# Mutational analysis of a nanobody designed against a PepSY domain-containing protein

The target was a PepSY domain-containing protein from Alphaproteobacteria.

Target sequence: MLRLATMLALVASPGLALLSPYYDSAEKITTILQDSAVAAALRQAPIGAVSNTDSFPDGADEWTVRTQDCDLVLRLNAVAPEGTGKITYSVEISTHCP

Starting nanobody, numbered sequentially along its chain: QVQLVESGGGLAKPGGSLRLSCVATGTIRRIYTMGWYRQAPGKDRELVAEIQILGTIRYADSVKGRFTISRDDAKNAVYLQMSDLKSEDTAVYYCNIKALLRDDTGGLLNEYWGQGTRVTVSS

Folding the sequences together gives this model.
């Protein structure tokens, strides 16, 4: 079955192994701060904090971006590359700012 | 499933105080927003107060300085301390939460409402 070969290929992917935990977290934070939907949801207000507030069984992270008037909650999903390449992240906004 | 149990409503005189409580029970992974809304006869439901996941609070202008919202995450509870009550505070007060259930895998939060507790302020 091709599924075992797919699992071994995922284990052989060097994406997470290429970045230290410090730089991996920096990549996640950078993705969040550069996302245009996040900026729009926060109405471009000054950012007070960026926090990793939960982790999910499927490997996704929850992050919260705090401004003076809003705790914007979002989910950050790892996106495996097709073929060779590094893991990227996609942002899914969970709450809205009033 | 989630159930919200509200308490603390009733009759008060102008200038008096009441404390509303709401406890959420069920298969909750995380409560993101907890709040109180109210609806007076013939009016639309309006936000009274909400408290967000990192503690950011919003109040309706009409209650600022008189009402205080707080939450207790260990009990999945939200409270509304109402002081200096006025006749215009007379309404049915509804607890509201936005939460992720233990089995939810999507990005959208579920919204839950209590049945409401009546507050009457009259001389």
């Amino acid at each position: 079955m091709l599924r075992l070969a797919t699992m071994l290929a995922l284990v052989a992917s060097p994406g997470l192994a290429l970045l230290s935990p410090y730089y991996d977290s920096a990549e996640k934070i950078t993705t969040i701060l550069q996302d245009s939907a996040v900026a729009a949801a926060l109405r471009q207000a000054p950012i007070g904090a960026v926090s990793n507030t939960d982790s999910f069984p499927d490997g996704a992270d929850e992050w919260t971006v705090r401004t003076q008037d809003c705790d914007l909650v979002l989910r950050l999903n790892a996106v495996a590359p097709e073929g060779t390449g590094k893991i990227t992240y996609s942002v899914e906004i969970s709450t809205h700012c009033p | 499933q989630v159930q919200l149990v509200e308490s603390g409503g009733g009759l008060a005189k102008p200038g008096g105080s009441l404390r509303l409580s709401c406890v959420a029970t069920g298969t909750i992974r995380r409560i993101y927003t907890m709040g109180w809304y109210r609806q007076a006869p013939g009016k639309d439901r309006e936000l009274v107060a909400e408290i967000q996941i990192l503690g950011t609070i919003r109040y309706a202008d009409s209650v600022k300085g008189r009402f205080t919202i707080s939450r207790d995450d260990a009990k999945n509870a939200v409270y509304l301390q109402m002081s200096d009550l006025k006749s215009e505070d007379t309404a049915v007060y509804y607890c509201n939460i936005k939460a992720l259930l233990r089995d939810d895998t999507g990005g959208l939060l579920n919204e839950y409402w209590g049945q409401g507790t009546r507050v009457t302020v009259s001389s």

All structures and binding changes were computed predictions, not measurements.

1. Carrying Tyr32 to Trp and Arg58 to Lys, the binder was predicted to attach far less firmly than the starting design. In CDR1, Tyr32 had hydrogen-bonded to target Glu62 and packed against it and Val73, while Arg58 in CDR2 had rested on target Pro98. Tryptophan is bulkier and lacks the hydroxyl, but the mutant could not be placed reliably, leaving the cause uncertain.

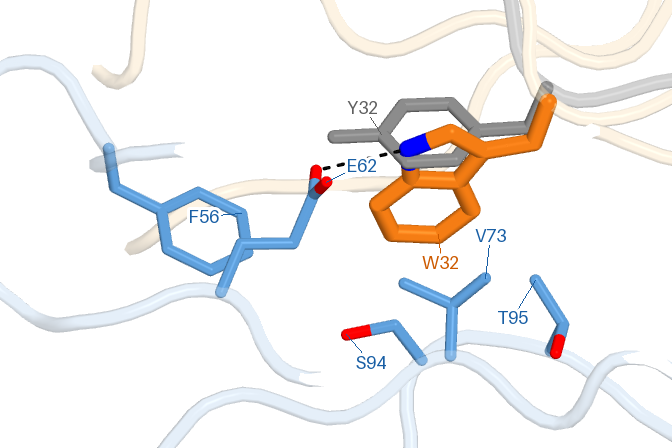
Tyr32 to Trp near target Glu62 and Val73, with the old side chain gray, the new one orange and target residues blue. Here and below, any dashes link polar atoms that lie close in one sampled model; some don't hold up in repeat predictions, and the text doesn't count them.

2. The model suggested that Leu54 to Met with Gly107 to Leu weakened the interface. Leu54 in CDR2 had lain against target Thr64, Arg66 and Asp71, whereas Gly107 in CDR3 only grazed target Ser94. No dependable pose emerged, although flexible methionine may have fitted the leucine's site less well.

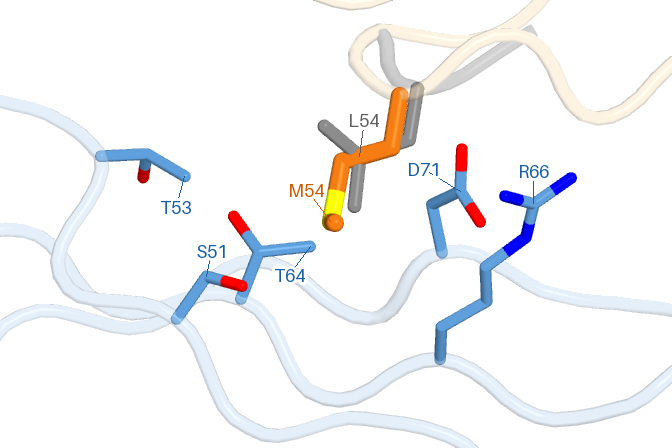
Leu54 to Met beside target Thr64, Arg66 and Asp71.

3. The mutant combining Arg30 to Thr and Ile53 to Arg behaved computationally as a severely compromised binder. Arg30 had hydrogen-bonded to the backbone of target Thr53, and Ile53 had packed against target Asp71. Its placement was uncertain; threonine may have been too short to reach, or arginine too long to fit.

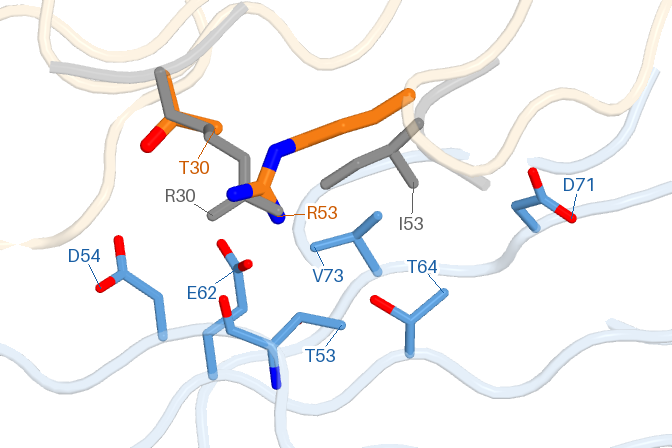
Arg30 to Thr and Ile53 to Arg, overlaid on the earlier pose near target Thr53 and Asp71.

4. Our calculations indicated that Tyr32 to Leu with Leu54 to Thr strongly disfavored complex formation. Leucine could not reproduce the tyrosine's hydrogen bond to target Glu62, and threonine offered less nonpolar surface to target Thr64 and Arg66. Either might have mattered, but no trustworthy complex was obtained.

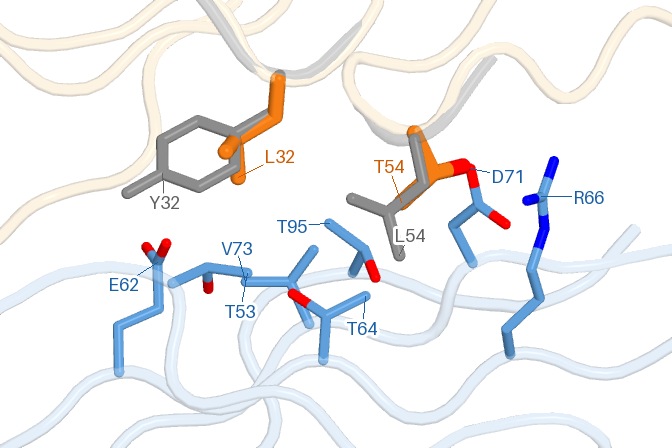
Tyr32 to Leu and Leu54 to Thr, overlaid on the earlier pose near target Glu62, Thr64 and Arg66.

5. With Leu100 to Lys, the binder was predicted to hold the target much more firmly. This CDR3 residue exchanged packing against target Phe56 for a salt bridge with target Glu62. The charge pairing apparently outweighed both the lost nonpolar contact and the proximity of the target's positive Arg75. This mutant became the running best.

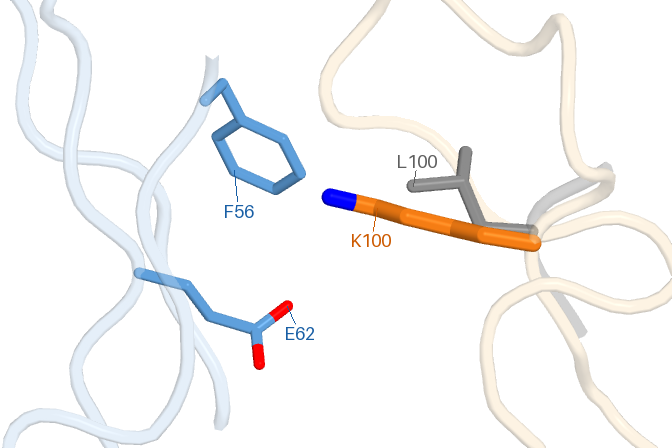
Leu100 to Lys beside target Phe56 and Glu62.

6. Our model estimated that Tyr32 to Arg with Ile53 to Phe greatly diminished binding relative to the new running best. The pair removed the ring lying on target Glu62 and Val73 and enlarged a neighbor that had only brushed those residues, Thr64 and Asp71. Crowding was plausible, though no reliable pose confirmed it.

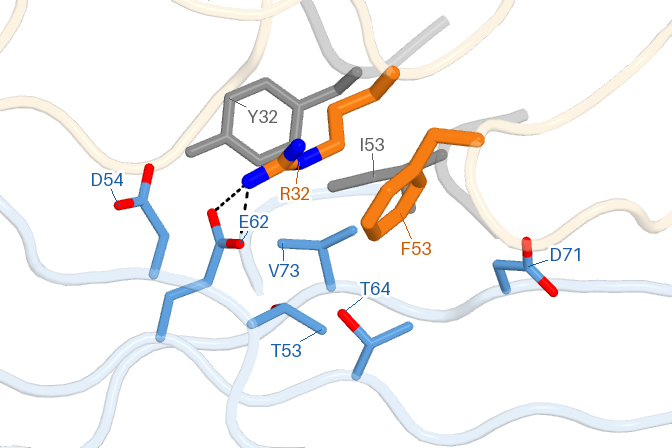
Tyr32 to Arg and Ile53 to Phe near target Glu62, Asp71 and Val73.

7. Carrying Thr33 to Arg and Asn110 to Tyr, the binder was expected to attach about as firmly as the running best. Neither original residue had touched the target consistently, nor did Tyr110. Arg33 hydrogen-bonded to the backbone of target His96, and Leu54 reached target Ser51. However, Arg29 left target Phe56 and Gly107 lost a backbone hydrogen bond to target Ser94. These changes seemingly cancelled, and neither mutation was kept.

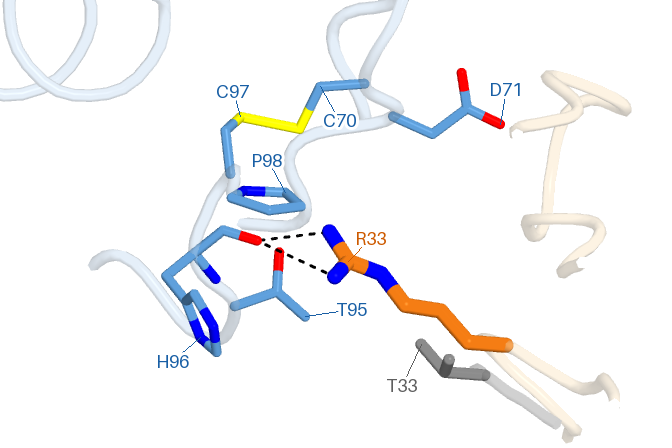
Thr33 to Arg near target His96.

8. According to the model, Tyr32 to Phe with Thr56 to Ile weakened the interface severely. Both mutations removed hydroxyls: that of Tyr32 had bonded to target Glu62, and that of Thr56 in CDR2 to target Arg66 and Asp71. The mutant's pose was unresolved, but these charged residues probably needed polar partners.

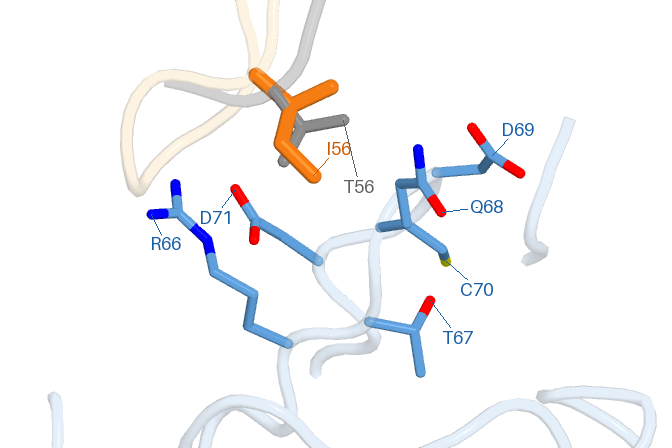
Thr56 to Ile near target Arg66, Asp69 and Asp71.

9. The mutant bearing Arg29 to Tyr and Thr56 to Val was modelled as a much poorer binder. Tyr29 hydrogen-bonded to and packed against target Asp54 but lost the arginine's salt bridge there and its contacts with Ser55 and Phe56. Val56, similar to threonine in shape, retained packing and the backbone bond to target Asp71 without the side-chain hydrogen bonds. Leu54 also slipped off target Arg66. A new salt bridge from Arg30 to target Glu62 apparently could not compensate.

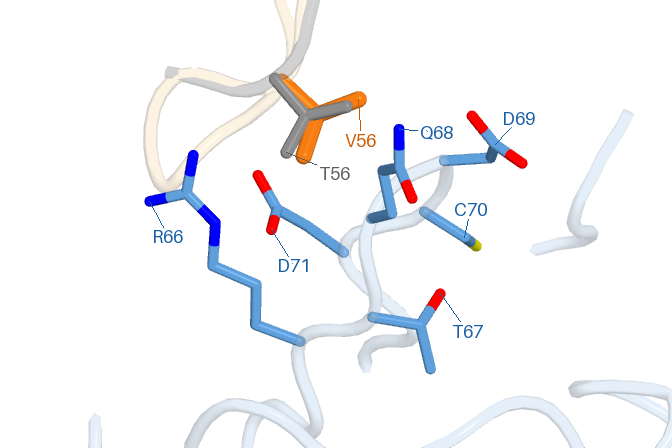
Thr56 to Val beside target Arg66, Asp69, Cys70 and Asp71.

10. Our calculations showed Arg29 to Leu with Leu54 to Ile to be highly unfavorable for complex formation. Leucine could not pair with the charge of target Asp54, and isoleucine moved a branch closer to the binder backbone that bonded to target Arg66 and Asp71. Without a credible pose, both explanations remained tentative.

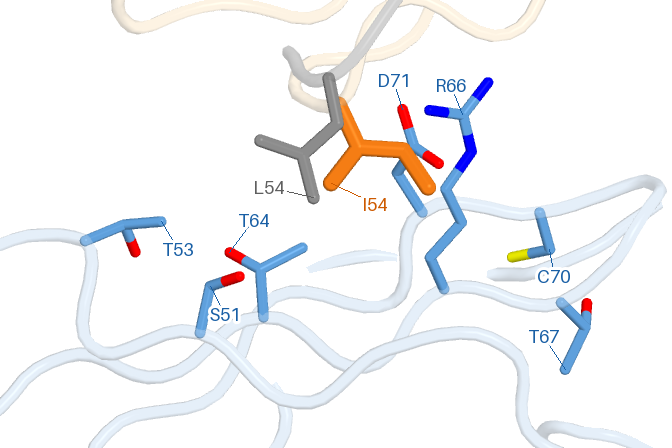
Leu54 to Ile, overlaid on the earlier pose near target Thr64, Arg66 and Asp71.

11. With Tyr32 to Ile and Gln52 to His, the modelled binder held the target far less firmly. Gln52 in CDR2 had packed against target Asp71 and hydrogen-bonded to its backbone. A rigid histidine might have missed that bond, and isoleucine offered target Glu62 no polar group, but the mutant's position was too uncertain to tell.

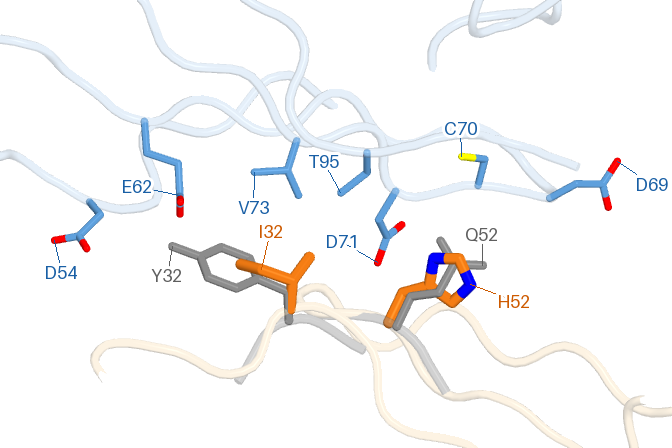
Tyr32 to Ile and Gln52 to His near target Glu62, Asp71 and Val73.

12. The model estimated that Tyr32 to Arg with Thr105 to Glu reduced binding. Arg32 formed salt bridges with target Asp54 and Glu62 and still touched Val73, while Glu105, previously a glancing contact, gained a backbone hydrogen bond to target Arg75. Yet Lys100 lost its bridge to target Glu62, and Arg30 its bond to target Thr53. Arg32 may thus have displaced a useful partner from the acidic patch. Neither mutation was retained.

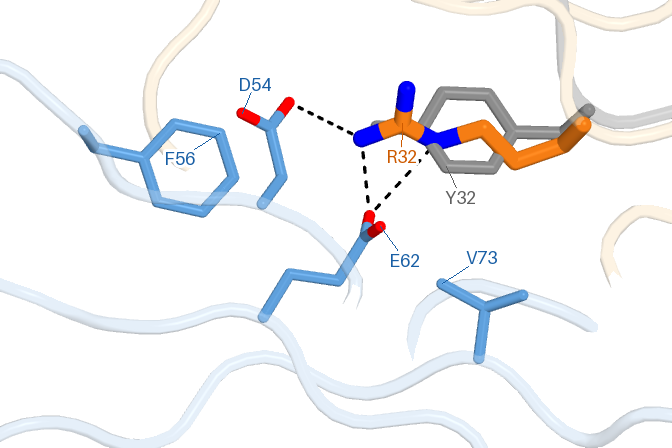
Tyr32 to Arg beside target Asp54, Glu62 and Val73.

13. Carrying Arg30 to Lys and Lys98 to Leu, the binder was predicted to attach more firmly. Lys30 kept the backbone hydrogen bond to target Thr53 and packed against it, giving up a salt bridge that Arg30 had by then formed with target Asp54. Lys100 now paired with that aspartate as well as Glu62. Leu98, replacing a residue without consistent contacts, just reached target Thr95. Fewer competing positive charges may have helped, although the mutations were not separated. Both entered the running best.

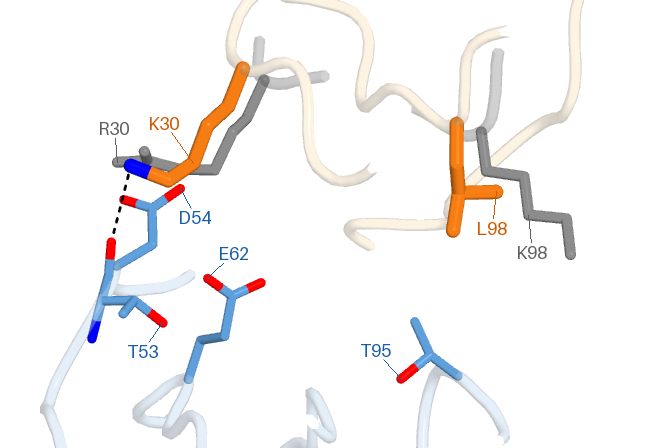
Arg30 to Lys and Lys98 to Leu near target Thr53, Asp54 and Thr95.

14. In the model, Leu54 to Arg alone greatly weakened the interface and left no well-defined pose. Leucine had packed against target Thr64, Arg66 and Asp71, and arginine would have brought a like charge beside Arg66. Since methionine, threonine and isoleucine had also appeared in poorer mutants, the site probably favored leucine's particular shape as well as its neutrality.

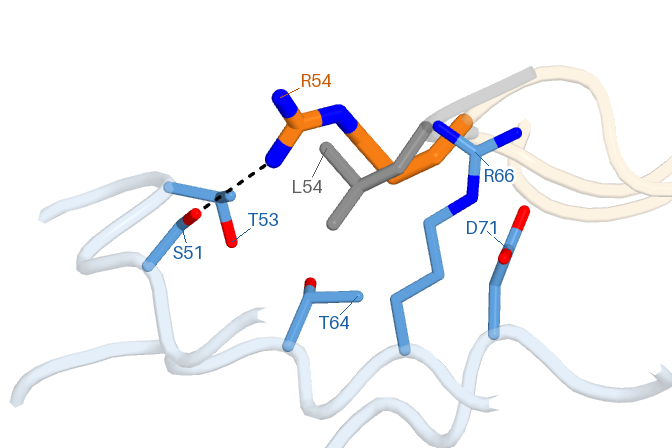
Leu54 to Arg near target Thr64, Arg66 and Asp71.

15. The mutant with Arg58 to Trp and Gly106 to Arg behaved as an improved binder in the calculations. Trp58 maintained packing on target Pro98, which framework Leu47 now joined; aromatic rings commonly stack well on proline. Arg106 only skimmed target Phe56 and Pro57, where glycine had skimmed Arg75. Tyr32 also gained a hydrogen bond to target Asp54, and Ile53 packed against target Asp71. Neither mutation could be credited alone, and both joined the running best.

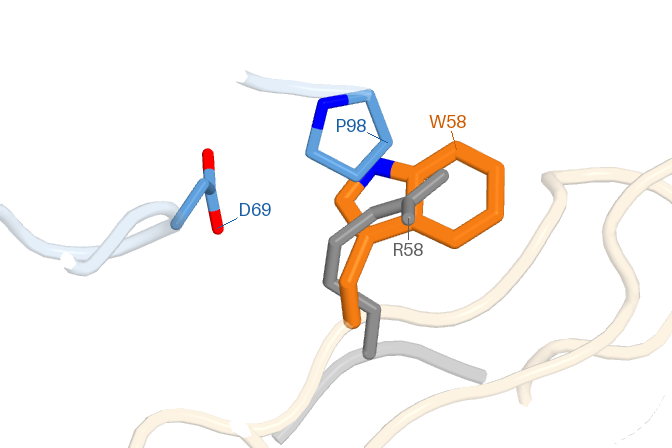
Arg58 to Trp beside target Pro98.

16. Our calculations indicated that Ile53 to Gln with Trp58 to Lys strongly disfavored complex formation. Gln53 traded packing on target Thr53 and Asp71 for a hydrogen bond to Thr64. Lys58 still touched target Pro98, but Leu47 no longer did. Gly55 lost its backbone bond to target Asp71, and Tyr32 its bond to target Asp54. New polar contacts, including a salt bridge from Lys30 to target Glu62, seemingly could not replace the close fit.

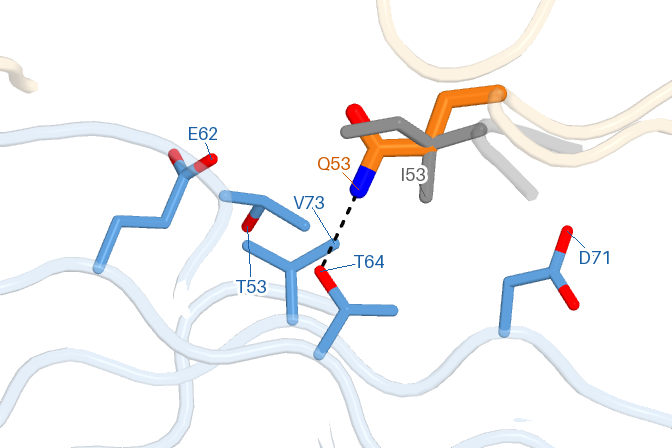
Ile53 to Gln near target Thr53, Thr64 and Asp71.

The best design overall was mutant 15, which carried Arg30 to Lys, Arg58 to Trp, Lys98 to Leu, Leu100 to Lys and Gly106 to Arg. It had a confidently modelled interface and far stronger predicted binding than the start.

Final sequence: QVQLVESGGGLAKPGGSLRLSCVATGTIRKIYTMGWYRQAPGKDRELVAEIQILGTIWYADSVKGRFTISRDDAKNAVYLQMSDLKSEDTAVYYCNILAKLRDDTRGLLNEYWGQGTRVTVSS

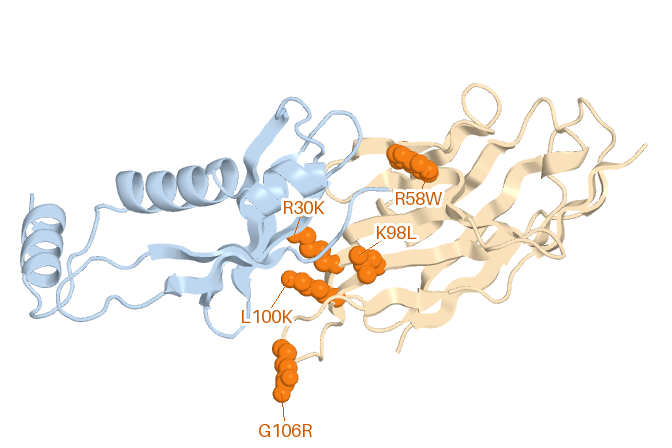
The final complex, with the target pale blue, the binder pale orange and side chains differing from the start as orange spheres.

The predictions favored a binder that met the target's acidic Asp54 and Glu62 with well-placed positive charges, at Arg29 and especially Lys100, and with the hydroxyl-bearing ring of Tyr32. Nearby, binder Lys30 bonded to the backbone of target Thr53. Around target Thr64, Arg66 and Asp71, they favored a closely fitted CDR2, with polar Gln52, aliphatic Ile53 and Leu54, the backbone of Gly55 and the hydroxyl of Thr56. Target Pro98 appeared to suit nonpolar packing from binder Trp58 and Leu47.

The clearest change to avoid was arginine at binder position 54. Replacing Tyr32 or Ile53, removing the charge of Arg29 or the hydroxyl of Thr56, and placing lysine at 58 also accompanied weaker predicted binding, though only in paired mutations. Additional salt bridges were not favored when they came at the expense of established contacts.